# Minibinder design against a Panacea domain-containing protein

The target is a Panacea domain-containing protein from the Rhizobium/Agrobacterium group.

Target sequence: MSYDPIKAAQVVAKLLRLSEAKALDAVKAVTLVYLCDREFITCWGLPILDENRVSMPHGPINFATYQHINGQVGPVPTGWKKLLSNQANHMVGLTREAADSNLDLLSRAEIETIEAVWGRFGHIDTWDLALWTQQKENIPEWEYPGDLMRPILLATIMEAVGIEDPAEACEAIEDNRRIDALFEEIRGH

Starting minibinder sequence: MRKMTYSELLAEAIKFLMKYVNGEPLDEEEMKILEELADQAAYVDSKLFFNIKYLVYYFKFIKPRQ

Computed backbone of the complex, before any changes:
């Protein structure tokens, strides 16, 4: 499976636990998720979440996570609502179950990355953070999309953060998908 | 042991997976390397760690009895 909505919900849940209100503006939450992926690519050469990323008018986002935060997903349960709830005024918040849940899909390095991104950006107001992500010196892979969305290729992000060989790093991510598929086959799941 | 990049972790995991697929055994040094690989993967990628631990179990307990 390429996108894991439970893992994505755990990333958002970790960010919410780090916030004092245990809730975030949906735009800020999805922007922080993008920044978490970007930081993990910088440090480790892969994103936390396997999904497409796009330039929106207000900044870069993770597209599938954006859809889940905004309730724009099909009727089939994904496990998202066990961890996260929509709240008033475009907020995303923790469910009661998520307050004490084990975030077992996140590695130690992924948790440390989320904590680092929160430490740097978590106190920045939603629209100030959006403006920050629209600056070429900060997020050179973002392009103003007009009225539509523009894809942000993983290799372009890797180039922007200084990955020495983006093509090799992208191959490693494909190899990870192949490894996962082979293990699923040998386990008979 | 030297800290591996993610690409290096995957390349090593693929080598051991291919030995599994081809029915090849591991010697003691290879088994030690596989166990160290699992330890490094645990820090970065929980799914990769779980997959490598399956290989550790197989080569340690299943393969020798075949």
């Amino acid at each position: 499976m390429s996108y894991d909505p439970i893992k994505a919900a755990q990333v958002v849940a970790k960010l919410l636990r780090l916030s004092e209100a245990k809730a975030l503006d949906a735009v800020k939450a999805v922007t922080l998720v993008y920044l978490c992926d970007r930081e993990f690519i910088t440090c480790w050469g892969l994103p936390i979440l396997d999904e497409n990323r796009v330039s929106m008018p207000h900044g870069p986002i993770n597209f599938a996570t954006y859809q889940h935060i905004n309730g724009q997903v099909g009727p089939v349960p994904t496990g998202w609502k066990k961890l996260l709830s929509n709240q008033a005024n475009h907020m995303v918040g923790l469910t009661r179950e998520a307050a004490d849940s084990n975030l077992d899909l996140l590695s130690r390095a992924e948790i440390e990355t989320i904590e680092a991104v929160w430490g740097r950006f978590g106190h920045i107001d939603t629209w100030d953070l959006a403006l920050w992500t629209q600056q070429k010196e900060n997020i050179p892979e973002w392009e103003y999309p007009g009225d539509l969305m523009r894809p942000i290729l993983l290799a372009t992000i890797m180039e922007a953060v200084g990955i020495e060989d983006p093509a090799e790093a992208c191959e490693a991510i494909e190899d990870n998908r192949r490894i996962d598929a082979l293990f699923e086959e040998i386990r008979g799941h | 042991m030297r800290k591996m990049t993610y690409s290096e972790l995957l390349a090593e995991a693929i080598k051991f997976l291919m030995k599994y697929v081809n029915g090849e055994p591991l010697d003691e040094e290879e088994m030690k390397i596989l166990e160290e690989l699992a330890d490094q993967a645990a820090y970065v990628d929980s799914k990769l760690f779980f997959n490598i631990k399956y290989l550790v179990y197989y080569f340690k307990f299943i393969k020798p009895r075949q």

All structures and binding outcomes here are computed predictions, with no experiment behind them.

Variant 1. The substitution is Y6F, in the binder's first helix, where the tyrosine rests against target L46 and hydrogen-bonds to target N176. With Y6F, the modelled complex seems more tightly bound, and this becomes the parent sequence. F6 lies against both L46 and N176 and forms a backbone hydrogen bond with target W44. Elsewhere, binder L17 reaches target I179, and binder D45 comes close to the like-charged target E110. The site probably suits a nonpolar ring well enough to make the hydroxyl dispensable.

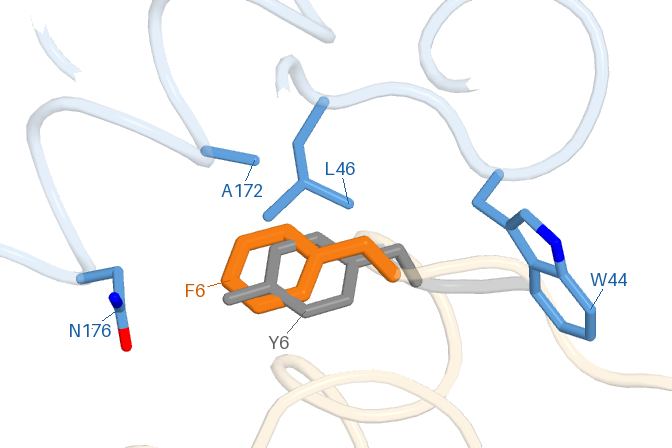
Y6F with target W44, L46, A172 and N176, showing the old side chain in gray, the new one in orange and target residues in blue. Dashes in these pictures mark polar contacts in a single prediction; the discussion ignores those that don't recur across predictions.

Variant 2. S46V alters a serine in the binder's third helix that only grazes the target loop at L105, L106 and S107. The variant behaves as an improved binder in the prediction and is carried forward. V46 sits against L106 and S107, while binder L10 gains contact with target I179 and binder F50 loses its packing against target R187. The branched, nonpolar valine likely covers loop surface that serine leaves exposed.

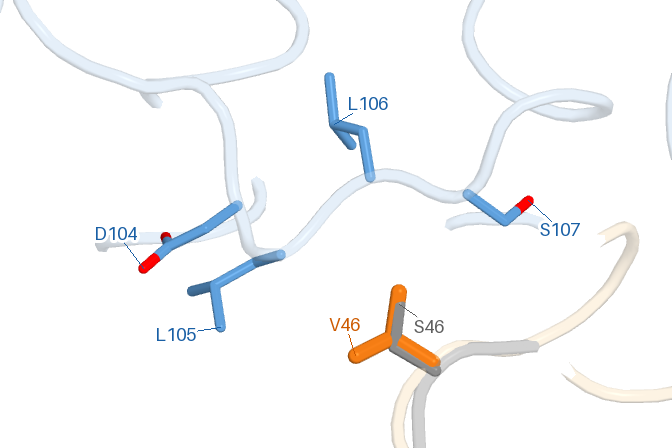
S46V with target D104, L105, L106 and S107.

Variant 3. Binder S7, in the first helix, makes only marginal contact with target A169 and A172. Introduce S7K and the model gives no real shift in binding, so the parent sequence stays. The lysine extends along target E168 and A172 and forms a salt bridge with E168. One possible reason it adds so little is that an exposed charge pair barely repays the cost of shedding water and ordering a flexible side chain.

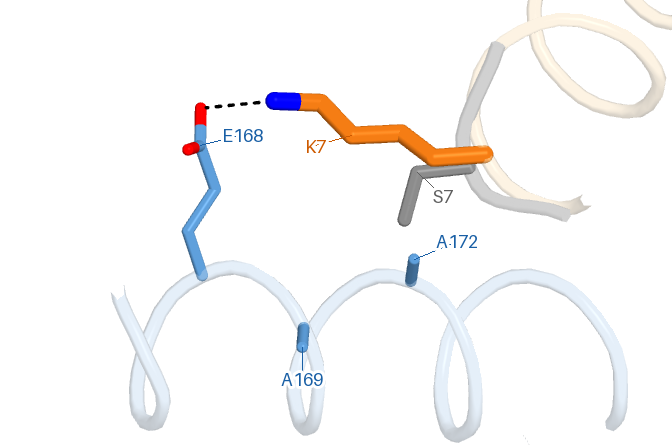
S7K with target E168, A169 and A172.

Variant 4. Y43S falls in the binder's second helix. The tyrosine lies against target W44, R108, A109 and E112 and hydrogen-bonds to E112, while its backbone bonds to S107 and A109. What Y43S produces is much weaker predicted binding, and it is discarded. Serine keeps the backbone hydrogen bonds but loses the packing and the bond to E112. This suggests that the large side chain is an anchor for which the backbone cannot compensate.

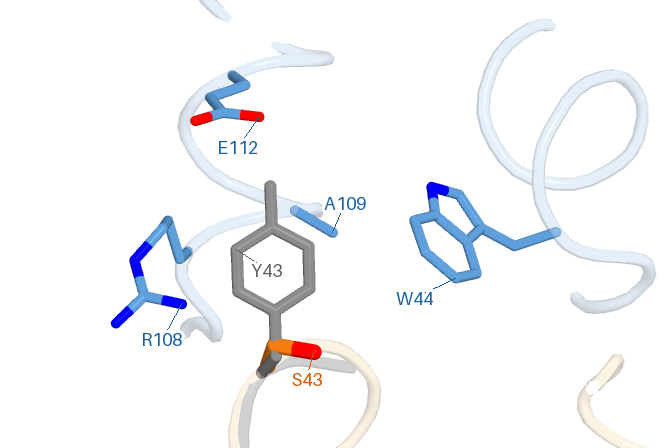
Y43S with target W44, R108, A109 and E112.

Variant 5. The binder is changed by L10V, at a first-helix leucine that contacts target A172, D175, N176 and I179. What follows is an enhancement of predicted binding, and the variant becomes the parent sequence. V10 retains only D175 and N176, but its neighbours pick up contacts: binder F6 with target A172 and I173, and binder I14 with D175. F6 also gives up its backbone bond to target W44. The shorter side chain may let the binder's helix settle more closely against the target's.

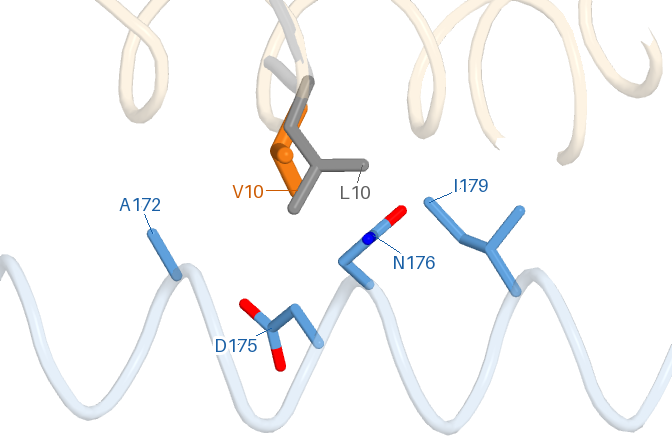
L10V with target A172, D175, N176 and I179.

Variant 6. K3H, F6Y and A42D are made together. In the parent sequence, K3 leans on target W44 from the N-terminal loop, F6 contacts target L46, A172, I173 and N176, and A42 brushes target S107 from the second helix. With these substitutions, the binder is predicted to hold the target less avidly, and none is kept. H3 has no stable target contact, Y6 keeps the ring's contacts and regains the hydrogen bond to N176, and D42 just skims S107 and R108. Binder D45 also bonds to N176 and moves away from target E110. The lost W44 contact could matter, and the result agrees with the earlier preference for phenylalanine, but no single substitution can be blamed.

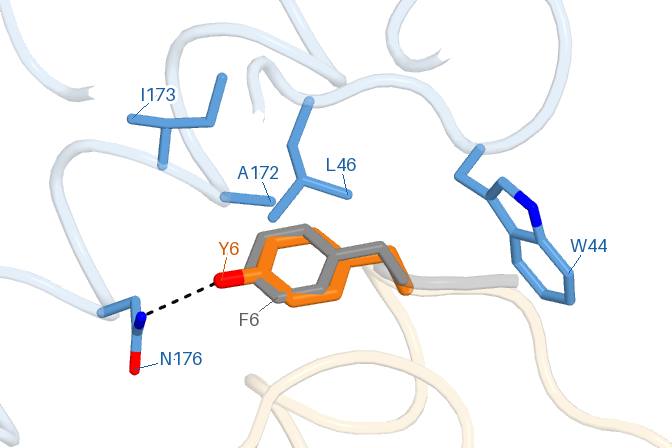
F6Y with target W44, L46, A172, I173 and N176.

Variant 7. K47H replaces a third-helix lysine that lies against target D180 and forms a salt bridge with it. The modelled complex seems more loosely bound, so the lysine stays. H47 hardly reaches D180, and binder V46 loses its packing against target L106. Histidine is shorter and mostly uncharged at neutral pH, which probably makes it a poor partner for the aspartate.

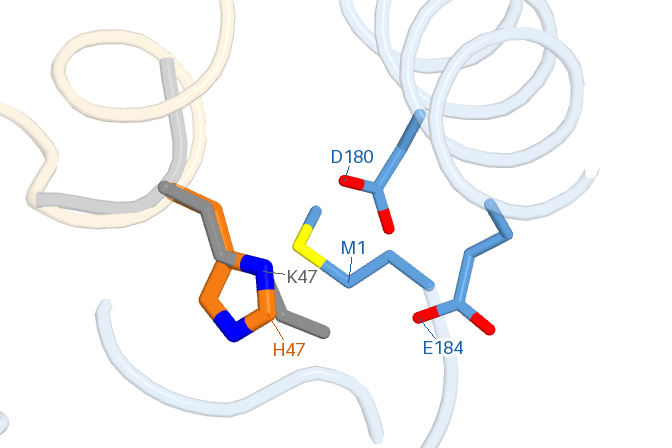
K47H with target M1, D180 and E184.

Variant 8. I14A trims a first-helix isoleucine that contacts target D175 and I179. The variant is predicted to behave much like the parent sequence and is not adopted. A14 still touches I179, though no longer D175. The extra bulk of isoleucine apparently contributes little here.

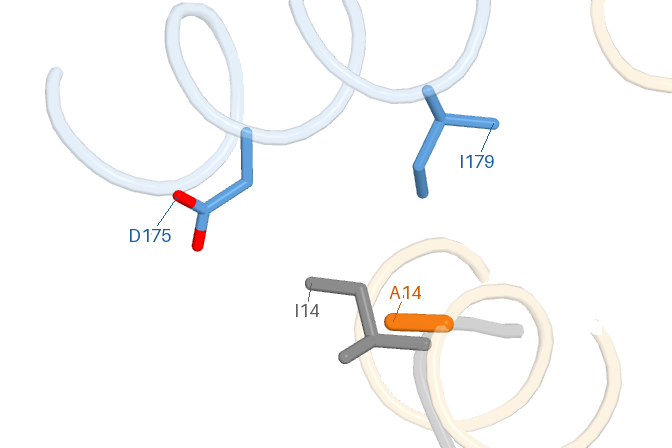
I14A with target D175 and I179.

Variant 9. Binder Y20, further along the first helix, rests on target I186. Introduce Y20F and what you get is no appreciable shift in computed binding, which leaves the parent sequence in place. F20 rests on the same isoleucine. The contact presumably comes from the ring, with no evident role for the hydroxyl.

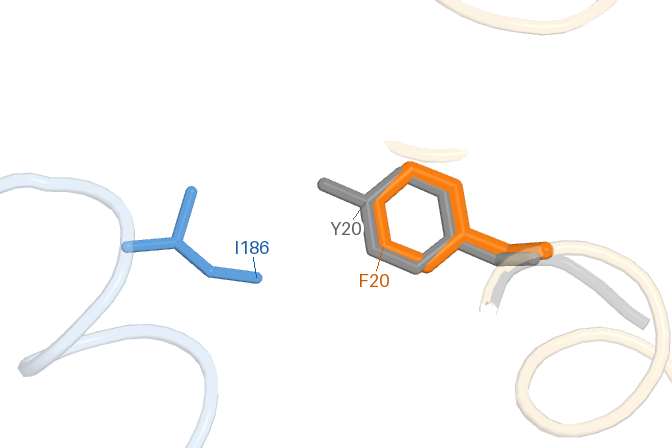
Y20F with target I186.

Variant 10. A42L enlarges the second-helix alanine that brushes target S107. What it produces is essentially unaltered predicted binding, and the alanine is retained. L42 makes only glancing contact with target S107 and R108, so the added nonpolar surface seems to find little to bury itself against.

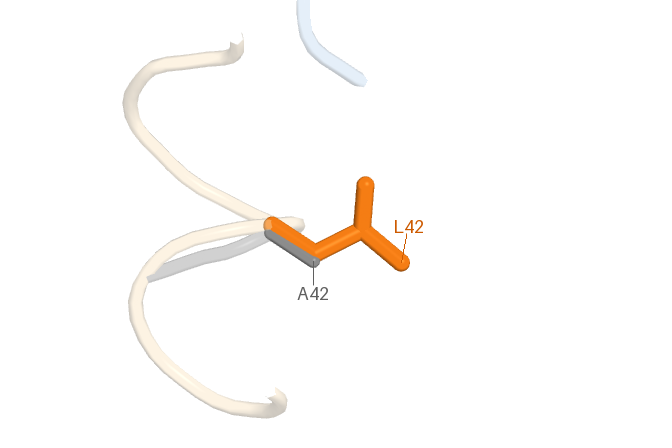
A42L, with no target residue close enough to be drawn.

Variant 11. The binder is changed by D45N, in the loop between its second and third helices, where the aspartate sits near the negatively charged target E110. There is no net effect on predicted binding, and the substitution is not kept. N45 removes the like-charge pairing but only skims target K7, L46, S107 and E110. The repulsion may be mild to begin with, perhaps because water screens it.

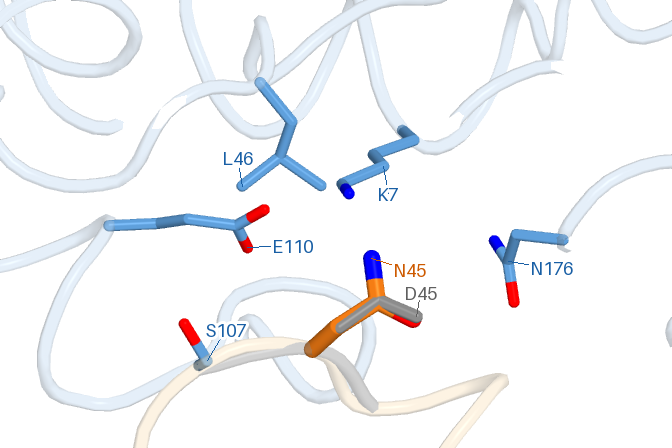
D45N with target K7, L46, S107, E110 and N176.

Variant 12. N51W replaces a third-helix asparagine that hydrogen-bonds to target D180 and R187 and lies against target F183. With N51W, the binder is expected to bind far less avidly, and the variant is dropped. The model cannot place it on the target with confidence, so its contacts are unknown. Tryptophan is plausibly too large for this space and unable to reproduce the amide's hydrogen bonding.

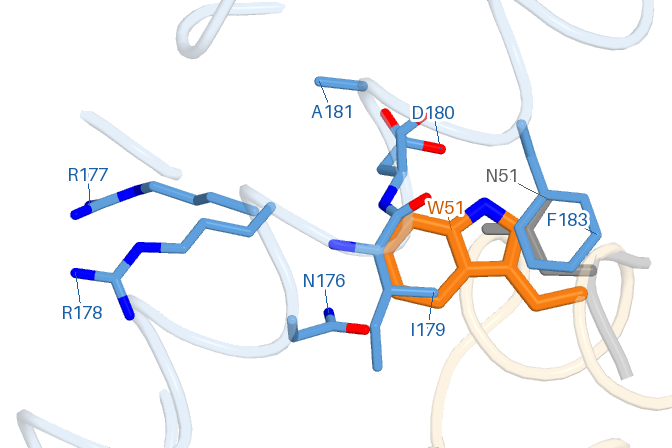
N51W laid onto the parent sequence's pose, with target N176, R177, R178, I179, D180, A181 and F183.

Variant 13. S7K, V21L and F50D are combined. All replace binder residues with only faint contacts: S7 with target E168, A169 and A172, V21 with target L182, and F50 with target R187. The modelled complex seems more tightly bound, and this becomes the parent sequence. Binder K7 again lies along E168 and A172 and forms the salt bridge with E168. L21 only grazes target I186 and D50 only grazes R187, while binder Y54 now packs against R187. An acidic residue near that arginine may help, but the credit cannot be divided, and S7K alone made no difference on an earlier parent sequence.

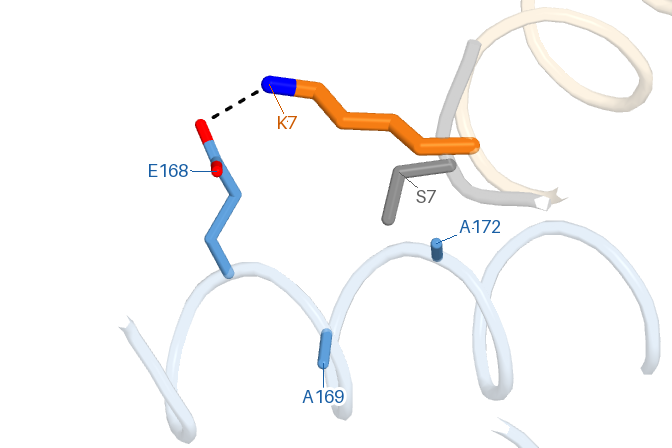
S7K with target E168, A169 and A172.

Variant 14. Y54S removes a third-helix ring that lies across target F183, I186 and R187. The variant behaves in the prediction as a binder equivalent to the parent sequence, and is not carried forward. S54 loses the packing but hydrogen-bonds to R187. The new bond may offset the loss, or the position may contribute less than its contacts suggest.

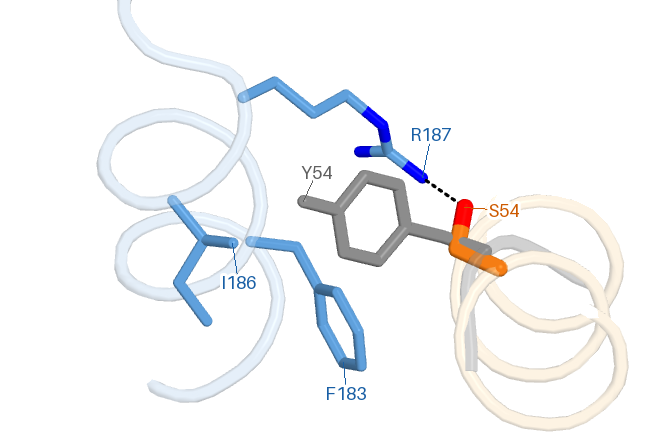
Y54S with target F183, I186 and R187.

Variant 15. Binder L48, in the third helix, is only lightly in touch with target N176 and I179. Introduce L48R and the result is a decline in predicted binding, so the leucine stays. R48 lies against target M1 and L46 and makes a backbone hydrogen bond to N176. Binder F6 regains its backbone bond to target W44, binder V44 meets target F40, and binder D45 forms a salt bridge with target K7. However, binder V10 loses its packing on target D175 and N176, and binder I14 loses D175. The long, charged side chain may push the first helix out of place, at a cost the new contacts do not cover.

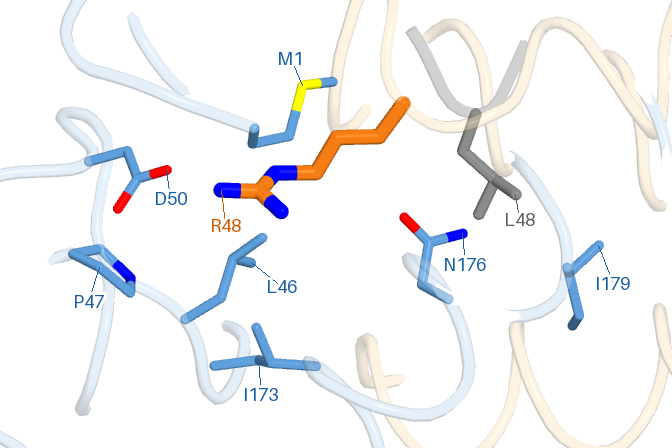
L48R with target M1, L46, P47, D50, I173, N176 and I179.

The best design overall is variant 13, which carries Y6F, S7K, L10V, V21L, S46V and F50D. Its interface is modelled with confidence, and its predicted binding is far better than that of the starting design.

Final sequence: MRKMTFKELVAEAIKFLMKYLNGEPLDEEEMKILEELADQAAYVDVKLFDNIKYLVYYFKFIKPRQ

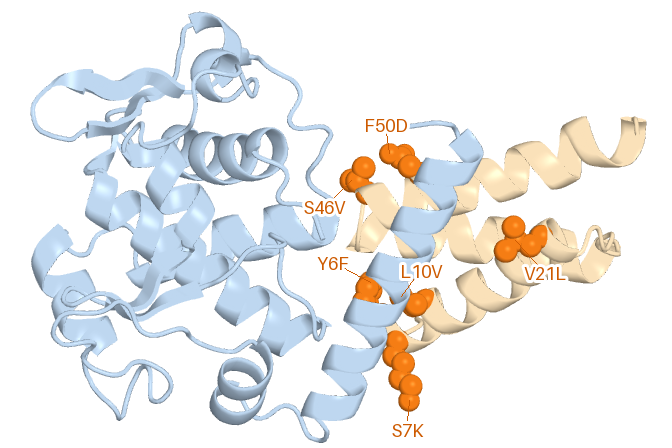
The final complex, with the target in pale blue, the binder in pale orange and the side chains that differ from the start as orange spheres.

The predictions favor a binder that covers both the target helix running from E168 to R187 and the neighbouring patch formed by W44, L46 and L105 to E112. The clearest requirements are at binder positions 43, 47 and 51. Position 43 favors tyrosine, with its ring against target W44, R108 and A109 and a hydrogen bond to E112. Position 47 favors a long, positive side chain opposite target D180, and position 51 a compact polar one between D180 and R187. Well-fitted nonpolar residues bring further predicted gains: phenylalanine at binder position 6, valine in place of leucine at 10, and valine at 46 against the target loop. Binder L17 and L55 also cover target F183, though neither is varied.

Binder positions 14, 20, 42, 45 and 54 tolerate the single substitutions tried, and K7, L21 and D50 are supported only as a set. The predictions argue against serine at 43, histidine at 47, tryptophan at 51, arginine at 48, and the combination of K3H, F6Y and A42D. A new salt bridge or hydrogen bond does not by itself improve predicted binding, particularly when existing packing is lost along the way.